# Mutating a nanobody against a PadR family regulator

The starting design was a 113-residue nanobody modelled against a PadR family transcriptional regulator from Actinomycetes.

Target sequence: MDSDRRAQWLRGVLAPCVLALLARRESYGYELARELAAAGLGEIPGGTLYPLLLRLERDHLVESVWREGTTGPARKYYRATTAGRRALRELTADWEVFSRGVASILGKGQA

Starting nanobody: EVQLVESGGGVVQPGGSLRLSCVASRIDVGFRFIAWYRQTPGNQRDWLATIGTRGSKDYADSVKGRFTVSRDNAKNTVYLQMNSLRPEDTALYYCRDVFGDYWGQGTLVTVSS

Co-folded model of the target and the binder:
């Protein structure tokens, strides 16, 4: 898939994806980028991912903590809040309905 | 353009109640996460409450039990019912479309005797 098309398609769903990863376990920016790429969503630039994390934190959907490194500097880890987990449940349900609608329409074009 | 317009602010005595309204245009509040924040001079905006697309409600500890968020889809409006108001609740109150990243202009609430 072309990287521009992938970015366009991700614009509406990247926040739920990041929130879902953080609901499974706490994580930090570099690790999140690696997990998104491993899922086939492509390389997410830091200039996209870090502003999103700050927005999710401002909106109380995630929270952060600094963890000291044994040999390096502290890292900023994120995790989903209770509000974030509730939001994720609702966003996932909405996505399931929306994605089925898209798939249905695209399937009709295969005639 | 999306607009969120808050109203219902005013002056009220301690222990009193107010209901704030957030009327939306160009979006349907029934399909949005809408949050309330407040701000005092010199401070960042503090999150208060969020109502989700399926009616889930979350509150900051500082207002839990006193404030209630609700929605009227027919009027495209989100409400913040504020009870047992205290002087420390004096602030400029904003509504926000969380994932759309839009803010209202704010409505002032003053709690004083």

Residues are numbered sequentially along each chain, without an antibody numbering scheme. Every structure and outcome here came from computation, and none from a laboratory measurement.

The nanobody's CDR2 lay along a helical stretch of the target. Its T53, R54 and S56 hydrogen-bonded to target E90, while its R54 and D58 formed salt bridges with target D94 and R86, respectively. From CDR1, F33 rested against target A87, E90 and L91.

In CDR3, F99 met target A15, L61 and L91, while V98 and R96 contacted target D59. The framework took part too, with Y37 hydrogen-bonding to target D59 and the backbone of target R58, and W47 leaning on the target's loop residue H60.

Each variant was built on, and compared with, the best design so far, called the current lead.

## S56R

S56R, in CDR2, was predicted to impair binding. The serine had hydrogen-bonded to target E90, and the arginine variant could not be placed reliably. Arginine might seem a natural partner for that glutamate, but target R86 was also nearby and may have repelled it.

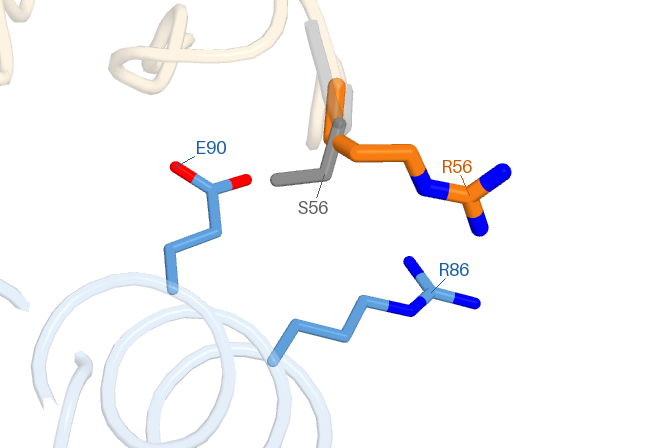
S56R beside target R86 and E90, with the old side chain in gray, the new one in orange and target residues in blue. Only one of the repeated predictions is pictured each time, with dashes for its possible hydrogen bonds; the text counts only contacts that most of the models share.

## F99G

Predicted binding fell sharply with F99G. This CDR3 phenylalanine had nestled against target A15, L61 and L91, and the glycine variant had no dependable binding geometry. Removing the ring probably left that hydrophobic patch uncovered.

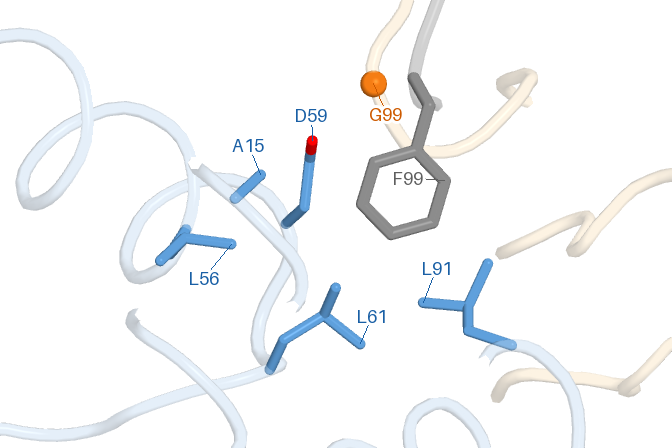
F99G with target A15, L61 and L91.

## V98F

V98F, also in CDR3, was predicted to impair binding severely. The compact valine had sat against target D59, whereas phenylalanine left the complex uncertain. A large ring may not fit beside that aspartate.

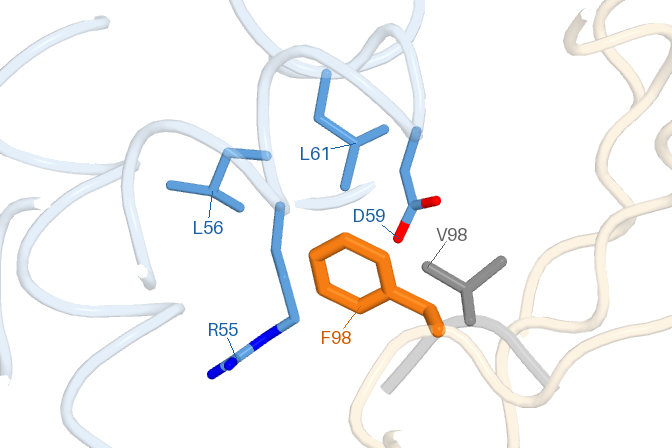
V98F near target R55, L56, D59 and L61.

## G52E

G52E brought a large predicted loss of binding. The CDR2 glycine had only grazed target E90, and no reliable arrangement emerged with glutamate. Adding a side chain probably crowded the spot, with the negative charge a further liability beside E90.

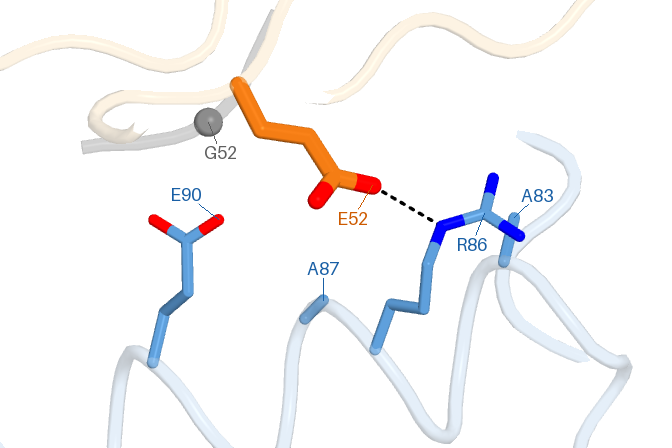
G52E near target A83, R86, A87 and E90.

## D58S

D58S was predicted to improve binding. The CDR2 aspartate had touched target A83 and formed a salt bridge with target R86. Serine kept the A83 contact and hydrogen-bonded to R86 instead. Elsewhere, the nanobody's G55 gained a backbone hydrogen bond to target E90, while its F33 lost touch with that residue.

The salt bridge was evidently dispensable, and a small neutral residue may have let the loop settle better. This variant became the current lead.

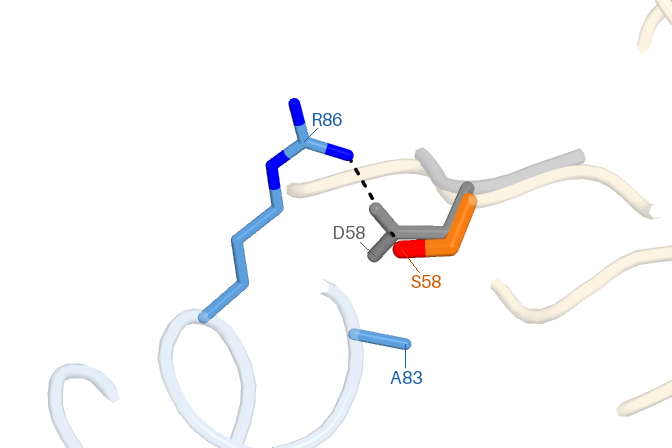
D58S with target A83 and R86.

## T53K+R54K+D101E

Together, T53K+R54K+D101E were predicted to impair binding heavily. In the current lead, T53 and R54 had engaged target E90 and D94, and CDR3's D101 had formed a salt bridge with target R58. The variant could not be positioned with confidence. Although R54K and D101E preserved charge, they changed reach and shape, but the loss could not be assigned to any one mutation.

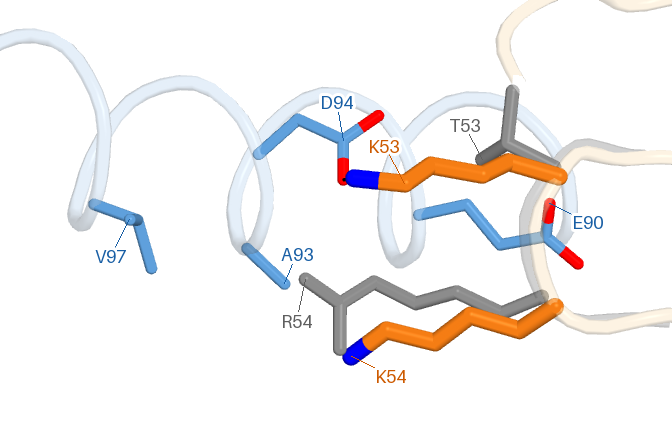
T53K and R54K near target E90, A93, D94 and V97.

## S56F

With S56F, predicted binding improved. Phenylalanine gave up the serine's side-chain hydrogen bond to target E90, kept the backbone one, and spread across target A83, R86, A87 and E90. The nanobody's Y37 also gained packing against target R58, while its S58 lost contact with A83 and R86.

Two alanines and the carbon-rich stems of arginine and glutamate can make a largely nonpolar shelf, which probably suited the ring. The current lead now carried D58S+S56F.

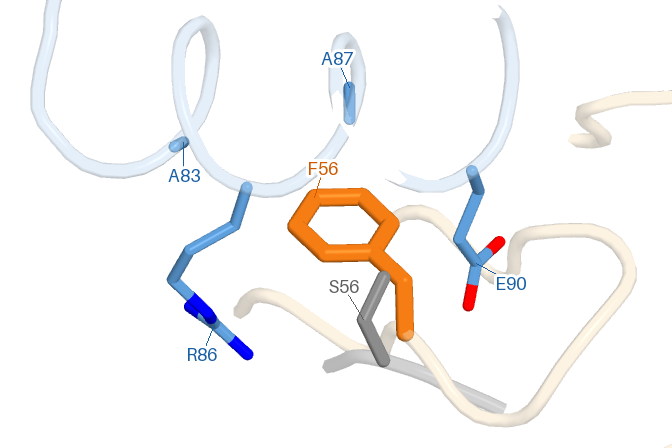
S56F with target A83, R86, A87 and E90.

## R54K+F56D+K57A

The CDR2 combination R54K+F56D+K57A was predicted to weaken binding greatly. Lysine 54 still touched target E90 but lost the arginine's backbone hydrogen bond to it, the contacts with A93 and the salt bridge to D94. Aspartate 56 kept only target R86 from the ring's footprint, and alanine 57 lacked the earlier backbone hydrogen bond to R86.

The nanobody's S58 regained its bond to R86, but its T53 and G55 lost theirs to D94 and E90, respectively. The loop's grip seemed to loosen broadly, with no single cause isolated.

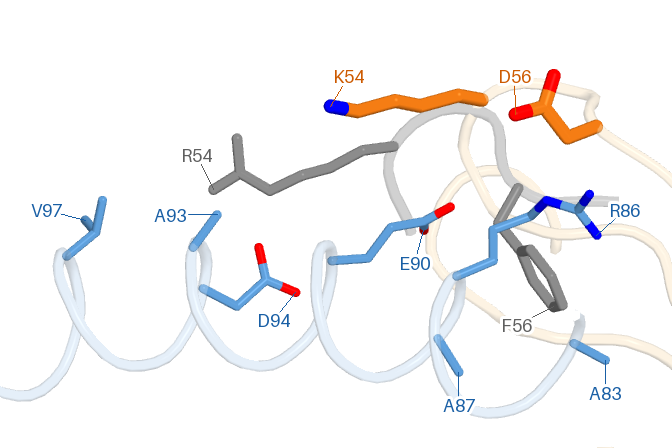
F56D and R54K near target R86, E90, A93 and D94.

## K57R+R96Y+D101Y

K57R+R96Y+D101Y was predicted to improve binding. In CDR2, arginine 57 only brushed target R86, where lysine had made a backbone hydrogen bond. In CDR3, R96 had paired with target D59 but sat close to the like-charged target R58. Tyrosine instead lay against R58 and hydrogen-bonded to it. D101, whose salt bridge in the current lead was with target R55, gave way to a tyrosine that kept only the packing there.

Aromatic rings sit well against arginine, and relieving the repulsion may have helped, though the mutations' shares could not be separated. All three joined the current lead.

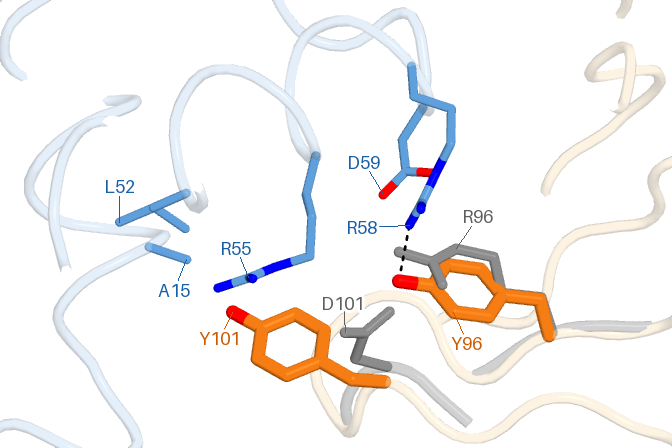
R96Y and D101Y near target R55, R58 and D59.

## F56S

Reverting with F56S was predicted to impair binding badly. Serine recovered its hydrogen bond to target E90, and the nanobody's S58 again contacted target A83 and R86. However, the ring's broad packing vanished, and the nanobody's Y37 and Y96 no longer lay against target R58. The restored polar contacts apparently could not replace the ring.

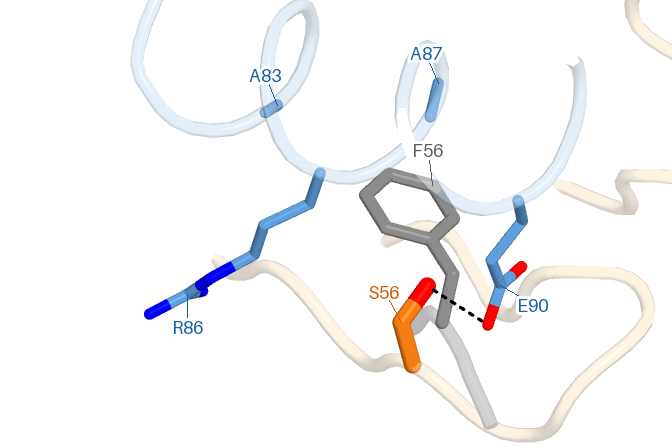
F56S with target A83, R86, A87 and E90.

## T53H

For T53H, the predicted result was much weaker binding. Histidine kept the threonine's hydrogen bonds to target D94 and, through the backbone, E90. Farther away, the nanobody's Y37 and Y96 lost their packing against target R58, and Y96 picked up target D59. The local contacts did not explain the loss, though the bulkier residue may have shifted the whole nanobody.

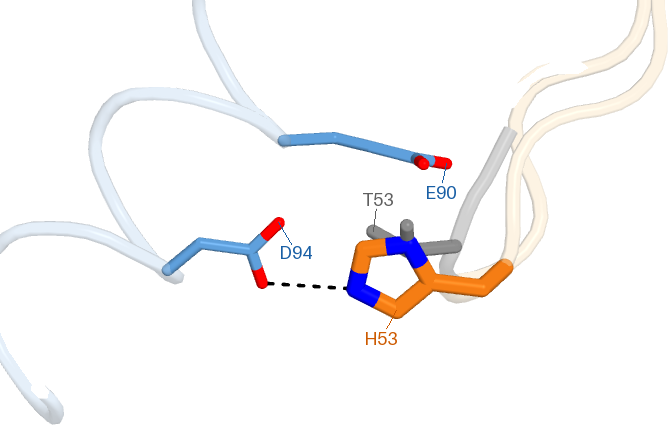
T53H with target E90 and D94.

## F56Y

F56Y was predicted to impair binding. Tyrosine covered the same target residues, A83, R86, A87 and E90, and kept the backbone hydrogen bond, so the contacts offered no explanation. Its hydroxyl may have been awkward to accommodate without a partner.

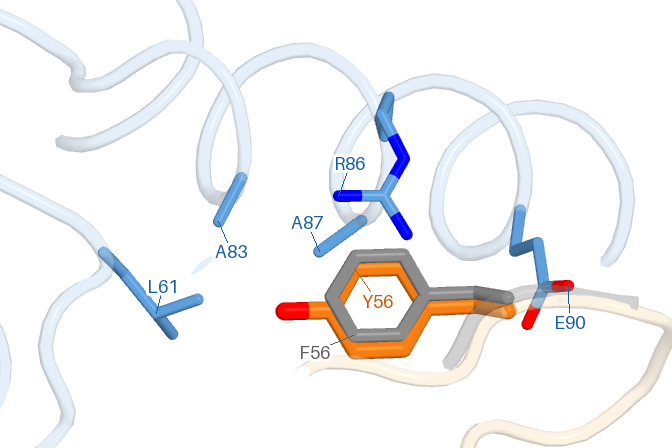
F56Y with target L61, A83, R86, A87 and E90.

## R54L

A steep drop in predicted binding followed R54L. Arginine had lain along target E90 and A93 and formed a salt bridge with D94, while the leucine variant had no trustworthy placement. Leucine offers nonpolar surface, but this acidic patch probably needed arginine's reach and charged, hydrogen-bonding tip.

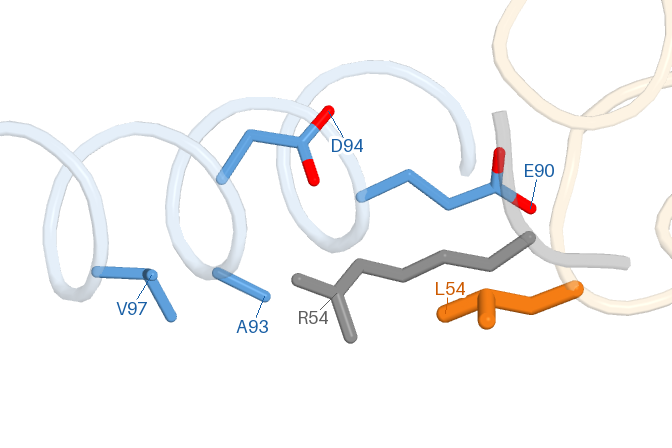
R54L near target E90, A93, D94 and V97.

## F56E

F56E was predicted to impair binding strongly. With the ring gone from target A83, R86, A87 and E90, the complex became uncertain. Glutamate could in principle pair with R86, but it would also put a charge on the nonpolar shelf, close to the like-charged E90.

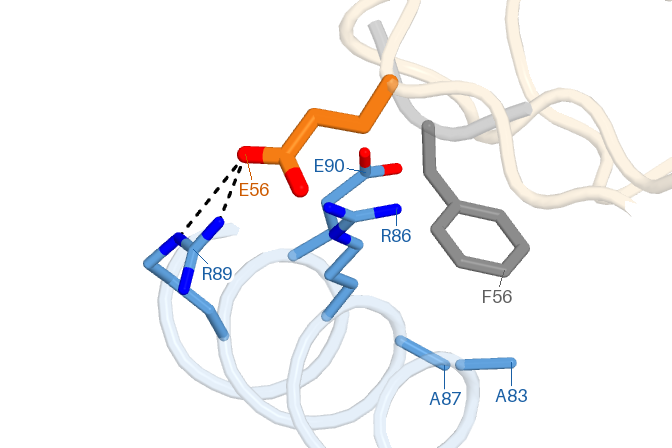
F56E near target A83, R86, A87, R89 and E90.

## G52V

G52V left predicted binding far weaker. Glycine had made only glancing contact with target E90, and the valine variant gave no reliable complex. Since neutral valine failed as glutamate had, the likely issue was limited room or a loop shape that needed glycine.

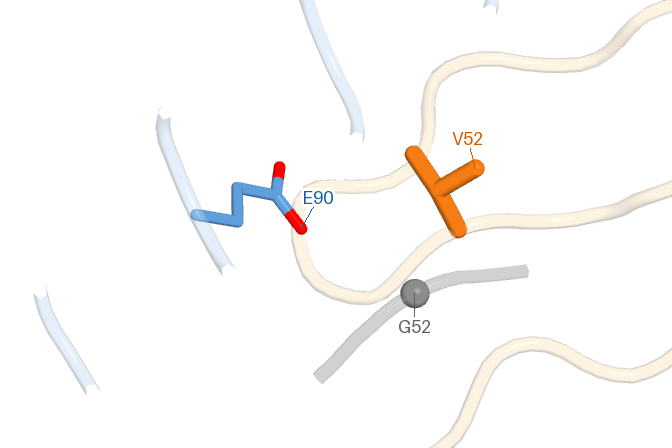
G52V beside target E90.

## F99M

F99M was predicted to reduce binding. Methionine kept the contact with target L91 but lost A15 and L61, and a new hydrogen bond from the nanobody's Y101 to target R55 did not make up for it. A slim, flexible chain apparently covered this hydrophobic patch less well than a ring.

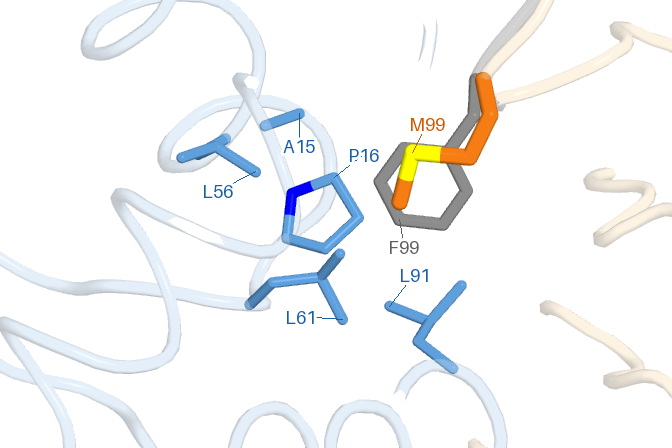
F99M with target A15, L61 and L91.

## F56S+R57L+Y96R

F56S+R57L+Y96R was predicted to impair binding markedly. Serine 56 again traded broad packing for a hydrogen bond to target E90, and leucine 57 gained a backbone bond to target R86. Arginine 96 left target R58 for a salt bridge with D59. The nanobody's S58 regained target A83 and R86, while its Y37 lost packing against target R58.

F56S alone had caused a large predicted loss, so the other mutations' effects remained unclear, beyond failing to rescue it.

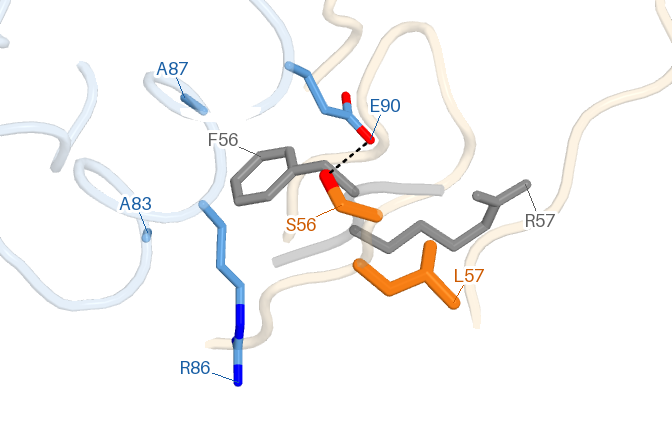
F56S and R57L near target A83, R86, A87 and E90.

## What this target wants from a binder

The best design carried S56F+K57R+D58S+R96Y+D101Y. It was predicted to bind far better than the start, with a confidently modelled interface.

Final nanobody: EVQLVESGGGVVQPGGSLRLSCVASRIDVGFRFIAWYRQTPGNQRDWLATIGTRGFRSYADSVKGRFTVSRDNAKNTVYLQMNSLRPEDTALYYCYDVFGYYWGQGTLVTVSS

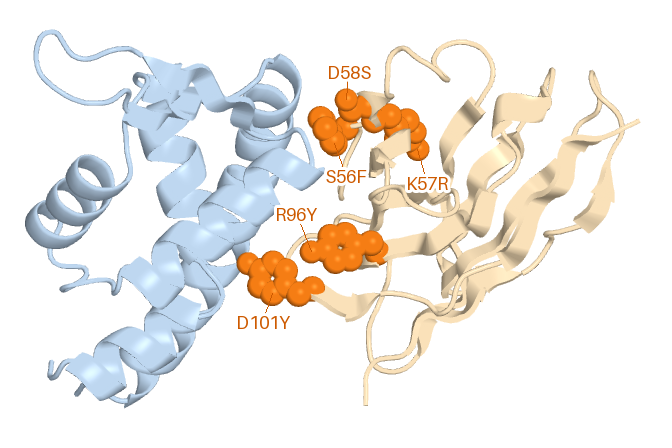
The final complex, with the target in pale blue, the nanobody in pale orange and side chains that differ from the start as orange spheres.

The predictions favored phenylalanine at two nanobody positions: 56, on the shelf formed by target A83, R86, A87 and E90, and 99, against target A15, L61 and L91. Serine, tyrosine and charged residues did worse at 56, as did glycine and methionine at 99.

Around target E90 and D94, they favored keeping the nanobody's G52, T53 and R54, which supplied a compact loop, hydrogen bonds and a salt bridge. Serine was preferred to aspartate at nanobody position 58. Tyrosines at 96 and 101 appeared to suit target R58 and R55, although they were only introduced together with K57R. The nanobody's F33, Y37 and W47 also contributed contacts but were never varied.

The predictions argued against adding bulk at nanobody positions 52, 53 and 98, removing the arginine at 54, or sacrificing aromatic packing for an extra polar contact.